# Tuning a minibinder for a VOC domain-containing protein

The target is a VOC domain-containing protein from Psathyrellaceae, or possibly one domain of it.

Target sequence: MPLDHIALHTKDIVKLAAFYEAALKPLGYEEHHSVVEGAVRGYGAPGHPADLWISAFPGKVPAGFEELPVGAWGGPIHIAFKAETKEQVHAFHEAAIANGGQCNGPPGPRTQTFVTEYAAFVHDPDGRNIEVNYVTPK

Starting minibinder: MEEIKPGEVVNLANEIDLSEEDKKKIESLQVKLSFNELLGVFELDLRVKVKGRTQSLDVLVLDLEYAIKVAKELIESHIKQVEKYNQ

Predicted structure:
Amino acid sequence: MPLDHIALHTKDIVKLAAFYEAALKPLGYEEHHSVVEGAVRGYGAPGHPADLWISAFPGKVPAGFEELPVGAWGGPIHIAFKAETKEQVHAFHEAAIANGGQCNGPPGPRTQTFVTEYAAFVHDPDGRNIEVNYVTPK
Amino acid sequence: MEEIKPGEVVNLANEIDLSEEDKKKIESLQVKLSFNELLGVFELDLRVKVKGRTQSLDVLVLDLEYAIKVAKELIESHIKQVEKYNQ
């Protein structure tokens, strides 16, 4: 079953949205929806349904989430997006760092058995490990 | 606020106050609300199809009133988005 969408929740919708809008723009993502005064935002490729959603918590943070440290709010999650070029990997990393991300691995080759991978890693403002990779056969 | 029993799914599709013009554009609509016992908040499951294009969203919501507001505004936004693609 293909992945249909991912929905992320955050304490700071303005900060998290700014990160993803800038970081994923090199990959062709656009804002498709912004509702409830920007509290719920949907992103996707032109002509496609939104497949990445970012939402503010609705006035009340779920039990236990209020005490999480800054940068751990997003939990231990890893999301990888595909790039079509090495240039897109660099553009992602640069834009992400400029917009609230924290470097977790600069653009560069990664050792793999059967493929050549060129990837970058950034923690989003909530601590999620976001990767963009360009993969070609060896 | 209205209480929803654990495990209960409440259908809100008929609770969304949409214009008659917008209703005519909707080919299918699912608006379901349930309580997430682990997180202590509600989950809204929304699916709306307009001119063959379906938008789906699962989102945490505080209560029924917030769920209806999110659903109404997203349905309206999807209609506008689809109309832009066909212009």
């Amino acid at each position: 079953m293909p992945l249909d969408h991912i929905a992320l929740h955050t304490k700071d919708i303005v900060k998290l949205a700014a990160f993803y809008e800038a970081a994923l723009k090199p990959l062709g993502y656009e804002e498709h929806h912004s509702v409830v005064e920007g509290a719920v935002r949907g992103y996707g490729a032109p002509g496609h349904p939104a497949d990445l959603w970012i939402s503010a918590f609705p006035g009340k943070v779920p039990a236990g989430f209020e005490e999480l440290p800054v940068g751990a709010w997003g939990g231990p999650i890893h999301i990888a997006f595909k790039a079509e070029t090495k240039e897109q990997v660099h553009a992602f990393h640069e834009a992400a760092i400029a917009n609230g991300g924290q470097c977790n691995g600069p653009p560069g080759p990664r050792t793999q058995t059967f493929v050549t991978e060129y990837a970058a890693f950034v923690h989003d403002p909530d601590g999620r490990n976001i990767e963009v990779n360009y993969v070609t056969p060896k | 606020m209205e209480e929803i029993k654990p495990g209960e799914v409440v259908n809100l599709a008929n609770e969304i106050d949409l214009s008659e013009e917008d209703k005519k554009k909707i080919e299918s609509l699912q608006v379901k609300l349930s309580f997430n016992e682990l997180l202590g908040v509600f989950e809204l499951d929304l699916r709306v199809k307009v001119k063959g294009r379906t938008q789906s969203l699962d989102v945490l919501v505080l209560d029924l009133e917030y769920a209806i507001k999110v659903a109404k505004e997203l349905i309206e936004s999807h209609i506008k988005q689809v109309e832009k693609y066909n212009q």

All structures and binding effects here are computed estimates that only experiments could confirm.

## Trial 1

How do Q55N, Y66W, K69R and S77Q affect the starting design?

Computed binding goes down, so the start remains the current lead. Binder Arg69 gains a salt bridge to target Glu37, while Trp66 and Gln77 also add contacts. However, the shorter Asn55 loses glutamine's hold on target Ala50 and Trp53, which may outweigh those gains.

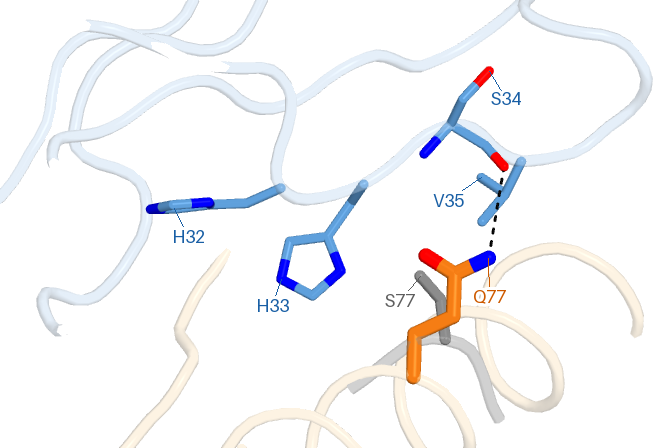
S77Q near target His33 and Ser34, with the old side chain gray, the new one orange and target residues blue. Throughout, dashed lines are the polar contacts of just the one model drawn; the text counts only contacts that most of the models share.

## Trial 2

What follows from L57R and L60S in the binder's third strand?

The design is predicted to bind more weakly and is dropped. Arg57 still lies against target Trp53 and adds a hydrogen bond to Ser55. Little Ser60 touches target Pro58 but gives up leucine's backbone hydrogen bond to His9 and its packing with His9 and Phe57, a plausible cost.

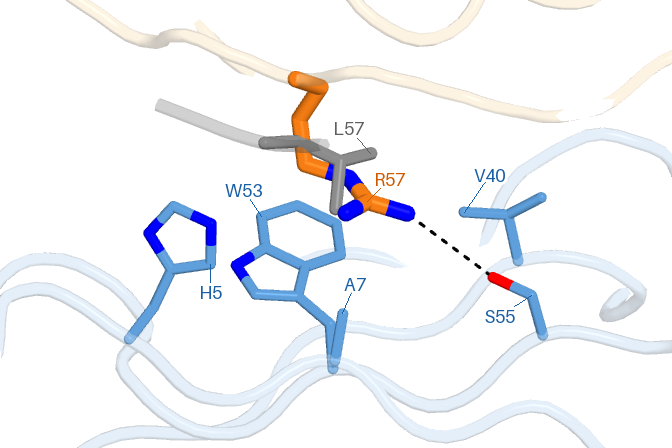
L57R beside target Trp53 and Ser55.

## Trial 3

How does the binder fare with L60W, K69R, L74V and Y85W?

Computed binding goes up, and this becomes the current lead. Trp60 keeps leucine's contacts and extends to target Pro62 and Phe65. Trp85 spreads beyond target Gly47 to His32, His48 and Pro49. Arg69 pairs with target Glu37, and Val74 trades target His33 for Val35 while retaining Trp53. The broad indole rings probably bury more surface, though no mutation is tested alone.

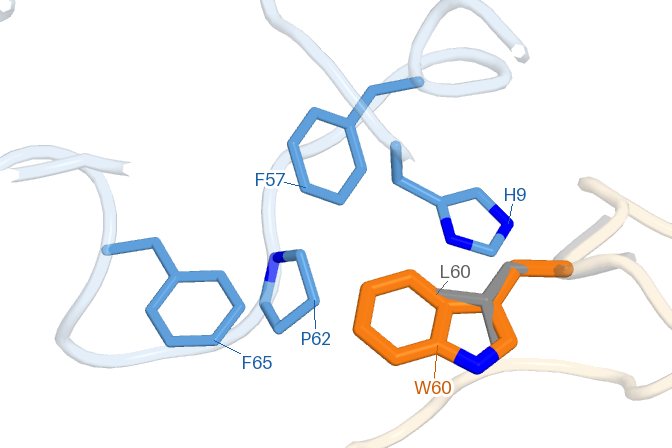
L60W among target His9, Phe57, Pro62 and Phe65.

## Trial 4

What happens with the neighboring mutations L57M and D58S?

This version is predicted to bind more tightly and takes over as the current lead. Met57 rests against target Trp53 as leucine did, and Ser58 preserves the hydrogen bond to target His5. Elsewhere, binder Leu39 now meets target Phe65. Such similar contacts do little to explain the gain.

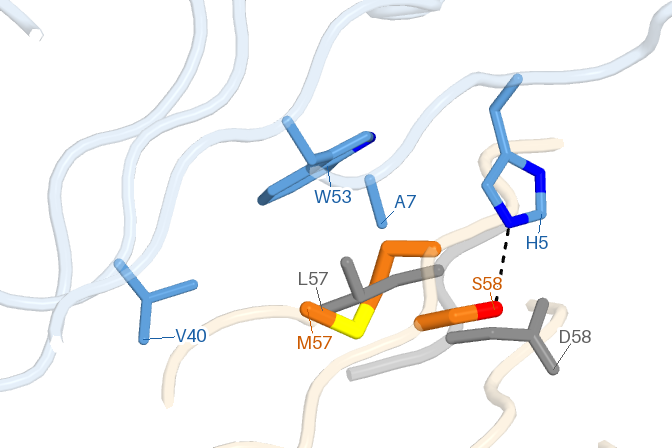
L57M and D58S near target His5 and Trp53.

## Trial 5

What is the effect of S56Y, R69Y, Q81N and W85V?

The binder is much less likely to bind, by the model, and the current lead stands. Tyr56 loses serine's hydrogen bond to target Asp4, Tyr69 cannot form the Glu37 salt bridge, and Asn81 keeps only its bond to the backbone of target His32. Val85 has no lasting contact. Losses spread across the interface probably add up.

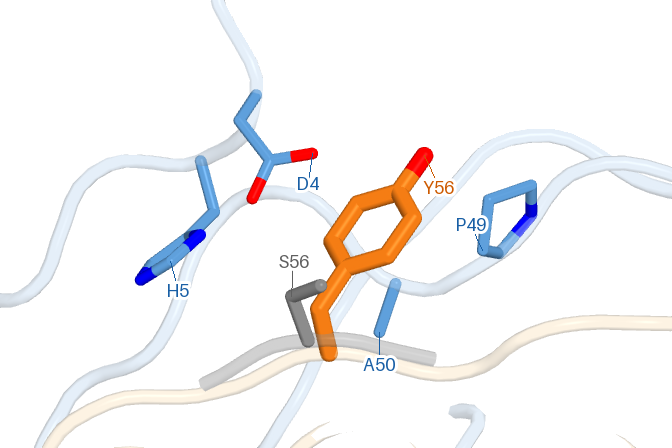
S56Y next to target Asp4 and His5.

## Trial 6

Where do L39F, M57K, Y66F and R69N take the design?

Computed binding goes down sharply, so none is kept. Phe39 and Phe66 retain their predecessors' partners, and Lys57 adds a hydrogen bond to target Ser55. Asn69, short and neutral, loses target Glu37 and only grazes Val36, while binder Ser58 releases target His5. These missing polar links may contribute.

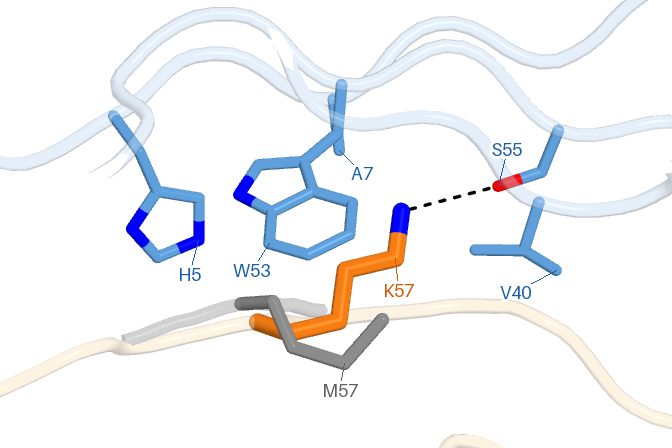
M57K alongside target Trp53 and Ser55.

## Trial 7

How does the model judge R47G, T54Y, Y66F and S77L?

The set is computed to be strongly unfavorable and is discarded. Binder positions 47 and 54 had little target contact to lose, although glycine could loosen the second strand. Phe66 shifts from target Pro58 to Val40. Leu77 still touches target His33 but cannot hydrogen-bond to it, possibly leaving that polar ring unsatisfied.

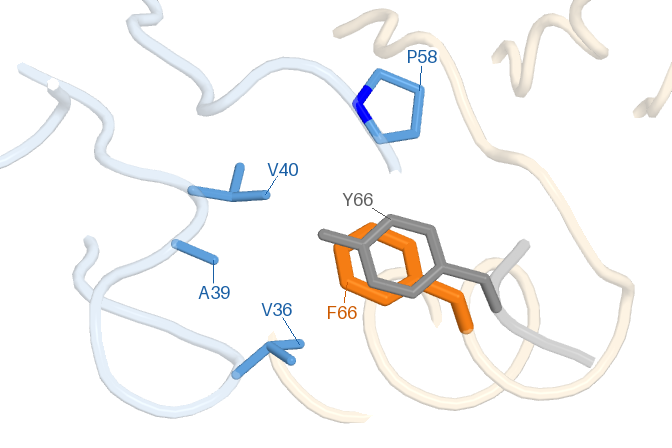
Y66F near target Val36, Val40 and Pro58.

## Trial 8

What do L39Y and D45N do?

Computed binding is about the same, leaving the current lead in place. In a binder loop, Tyr39 leans on target Phe65 as leucine did, so the ring finds no new partner. Binder position 45 has no persistent target contact as either aspartate or asparagine.

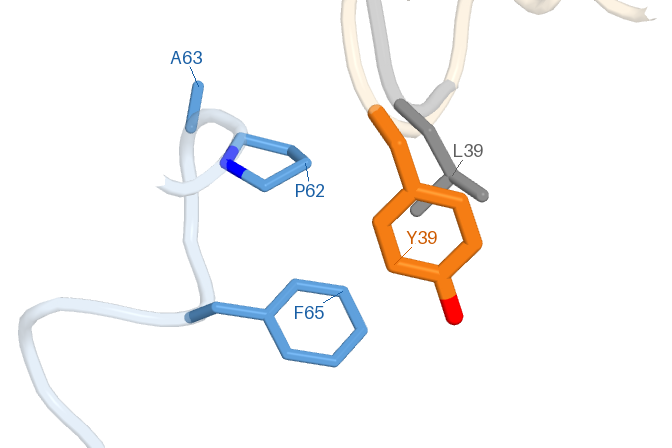
L39Y beside target Phe65.

## Trial 9

What comes of combining S56D, V59L, E73L and W85F?

Much weaker binding is predicted, and the combination is set aside. Asp56 puts a negative charge near target Asp4, probably repelling it, and loses serine's bonds to Asp4 and Trp53. Leu73 cannot hydrogen-bond to the backbone of target Val36, and the smaller Phe85 reaches only Gly47. Leu59 fits more closely against target Val40 and Ser55, apparently too little to compensate.

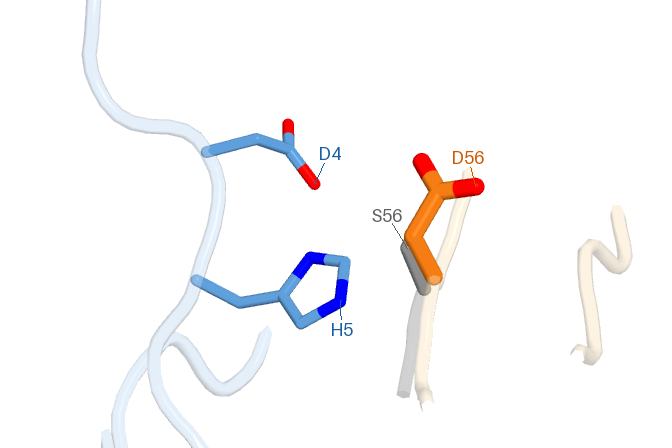
S56D close to target Asp4 and His5.

## Trial 10

How does L39Y perform when paired with K5E?

Predicted binding is essentially unchanged, and the current lead stays. Binder position 5 does not engage the target with either charge, and Tyr39 again simply replaces leucine against target Phe65. That spot seems to accept either side chain.

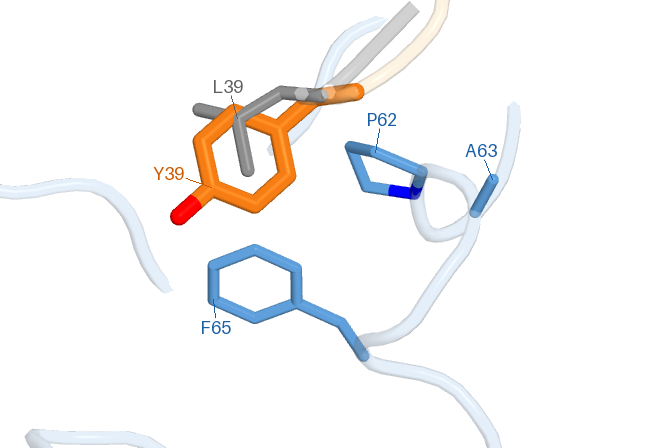
L39Y near target Pro62, Ala63 and Phe65.

## Trial 11

What results from S58Q, L62V, Y66E and Q81F?

By the model, this design is less likely to bind, so it is dropped. Gln58 loses the hydrogen bond to target His5, and Val62 moves from target Pro58 and Gly59 to Phe57 and Pro62. Glu66 bonds to the target's Gly59 backbone but leaves Val36. Phe81 exchanges hydrogen bonds with target His32 for wider packing. The new contacts apparently do not repay those lost.

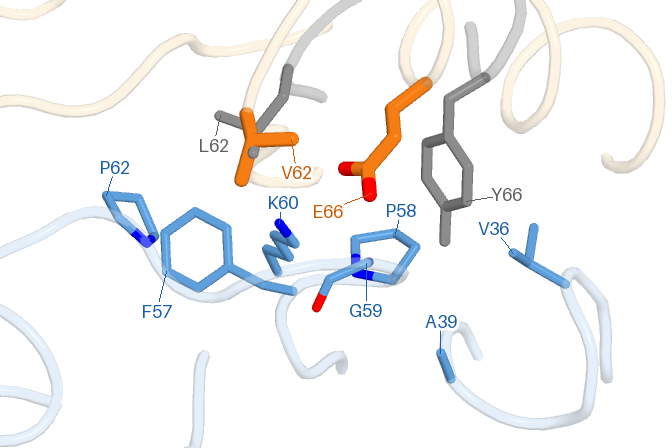
Y66E and L62V around target Val36, Phe57, Pro58, Gly59 and Pro62.

## Trial 12

What do S56Y and Y66R do together?

Computed binding goes down, and neither is kept. Tyr56 again touches target Asp4 without serine's hydrogen bond. Arg66 retains target Val36 but not Pro58, and binder Trp60 slips off target Phe65. A small hydroxyl side chain may suit position 56 better, though this pair cannot separate the effects.

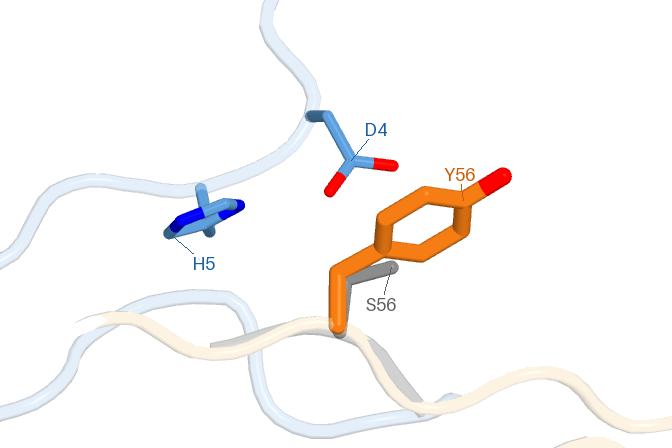
S56Y by target Asp4 and His5.

## Trial 13

How does the design respond to Y66F and S77D in its second helix?

It is predicted to bind more weakly, so the current lead holds. Asp77 keeps serine's contacts with target His33, although it adds a charge that may be costly to bury. Phe66 again swaps target Pro58 for Val40, and binder Leu39 leaves target Phe65. These modest shifts do not settle the cause.

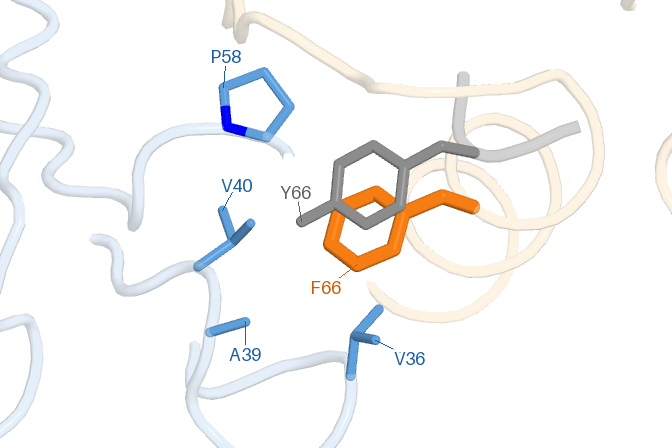
Y66F among target Val36, Ala39, Val40 and Pro58.

## Trial 14

What is the outcome of M57V, S58Q, R69A and E73K?

These mutations are computed to be highly unfavorable and are not carried forward. Val57 still meets target Trp53, but Gln58 loses the His5 hydrogen bond. Ala69 gives up target Val36 and Glu37, and Lys73 keeps only Val35. The helix thus loses much of its grip on this target loop, probably an important cost.

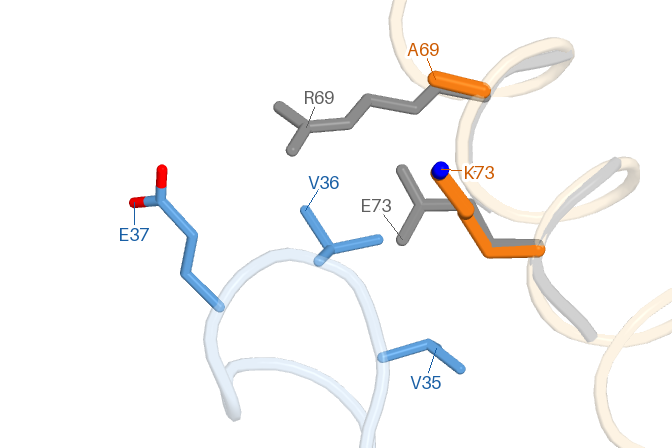
E73K and R69A facing target Val35, Val36 and Glu37.

## Trial 15

How do V61S and Y66Q change things?

The model rates this pair less likely to bind, and it is discarded. Ser61 gains a hydrogen bond to the backbone of target Pro58. Gln66 keeps Pro58 but loses Val36, whose nonpolar side chain may prefer a ring as its neighbor. Binder Trp60 also parts from target Pro62.

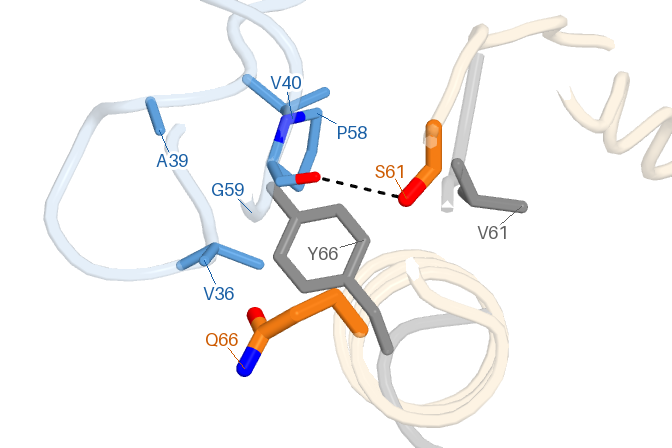
Y66Q and V61S near target Val36 and Pro58.

## Trial 16

What happens with L38F, R47K, V59A and Q81M?

Computed binding holds roughly level, so the current lead is retained. Binder positions 38, 47 and 59 have little or no target contact before or after. Met81 stays against target His32 without glutamine's hydrogen bonds, suggesting those bonds are dispensable in this setting.

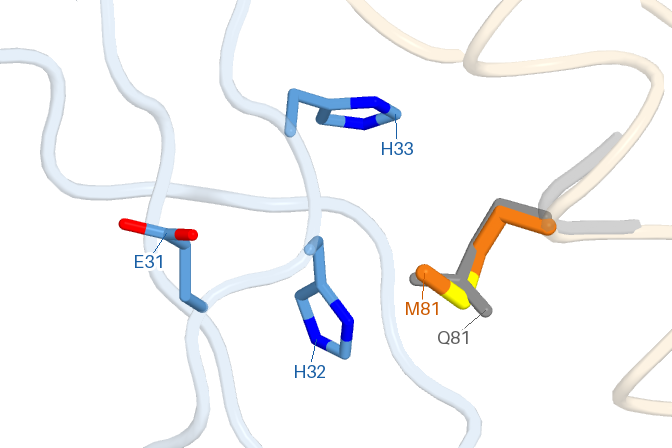
Q81M beside target His32 and His33.

## What the target wants from a binder

The best design comes from trial 4 and carries L57M, D58S, L60W, K69R, L74V and Y85W. It is predicted to bind much more tightly than the start, with a confidently modelled interface.

Final sequence: MEEIKPGEVVNLANEIDLSEEDKKKIESLQVKLSFNELLGVFELDLRVKVKGRTQSMSVWVLDLEYAIRVAKEVIESHIKQVEKWNQ

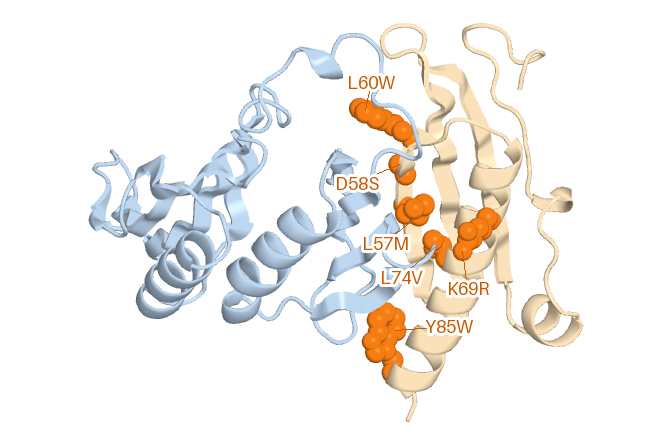
The final complex, with the target pale blue, the binder pale orange and side chains that differ from the start as orange spheres.

Mutations were tried in groups, so preferences at single positions are inferences. Along the binder's third strand, the predictions favor Gln55 reaching target His33, Ala50 and Trp53, small serines at 56 and 58 bonding to target Asp4 and His5, and flexible, nonpolar Met57 against target Trp53. They favor tryptophan at binder position 60, spanning target His9, Phe57, Pro62 and Phe65, and at 85, covering target His32, Gly47 and His48.

In the second helix, they favor Tyr66 between target Val36 and Pro58, positive Arg69 for target Glu37, and Glu73 bonding to the target's Val36 backbone. Compact Val74 suits target Val35 and Trp53, and small, neutral Ser77 suits target His33. Binder positions 39 and 81 appear to tolerate some bulky alternatives.

The predictions argue against a negative charge or a large ring at binder position 56, shrinking the tryptophans, and removing the charge at 69. Every design that replaces Tyr66 also has lower computed binding.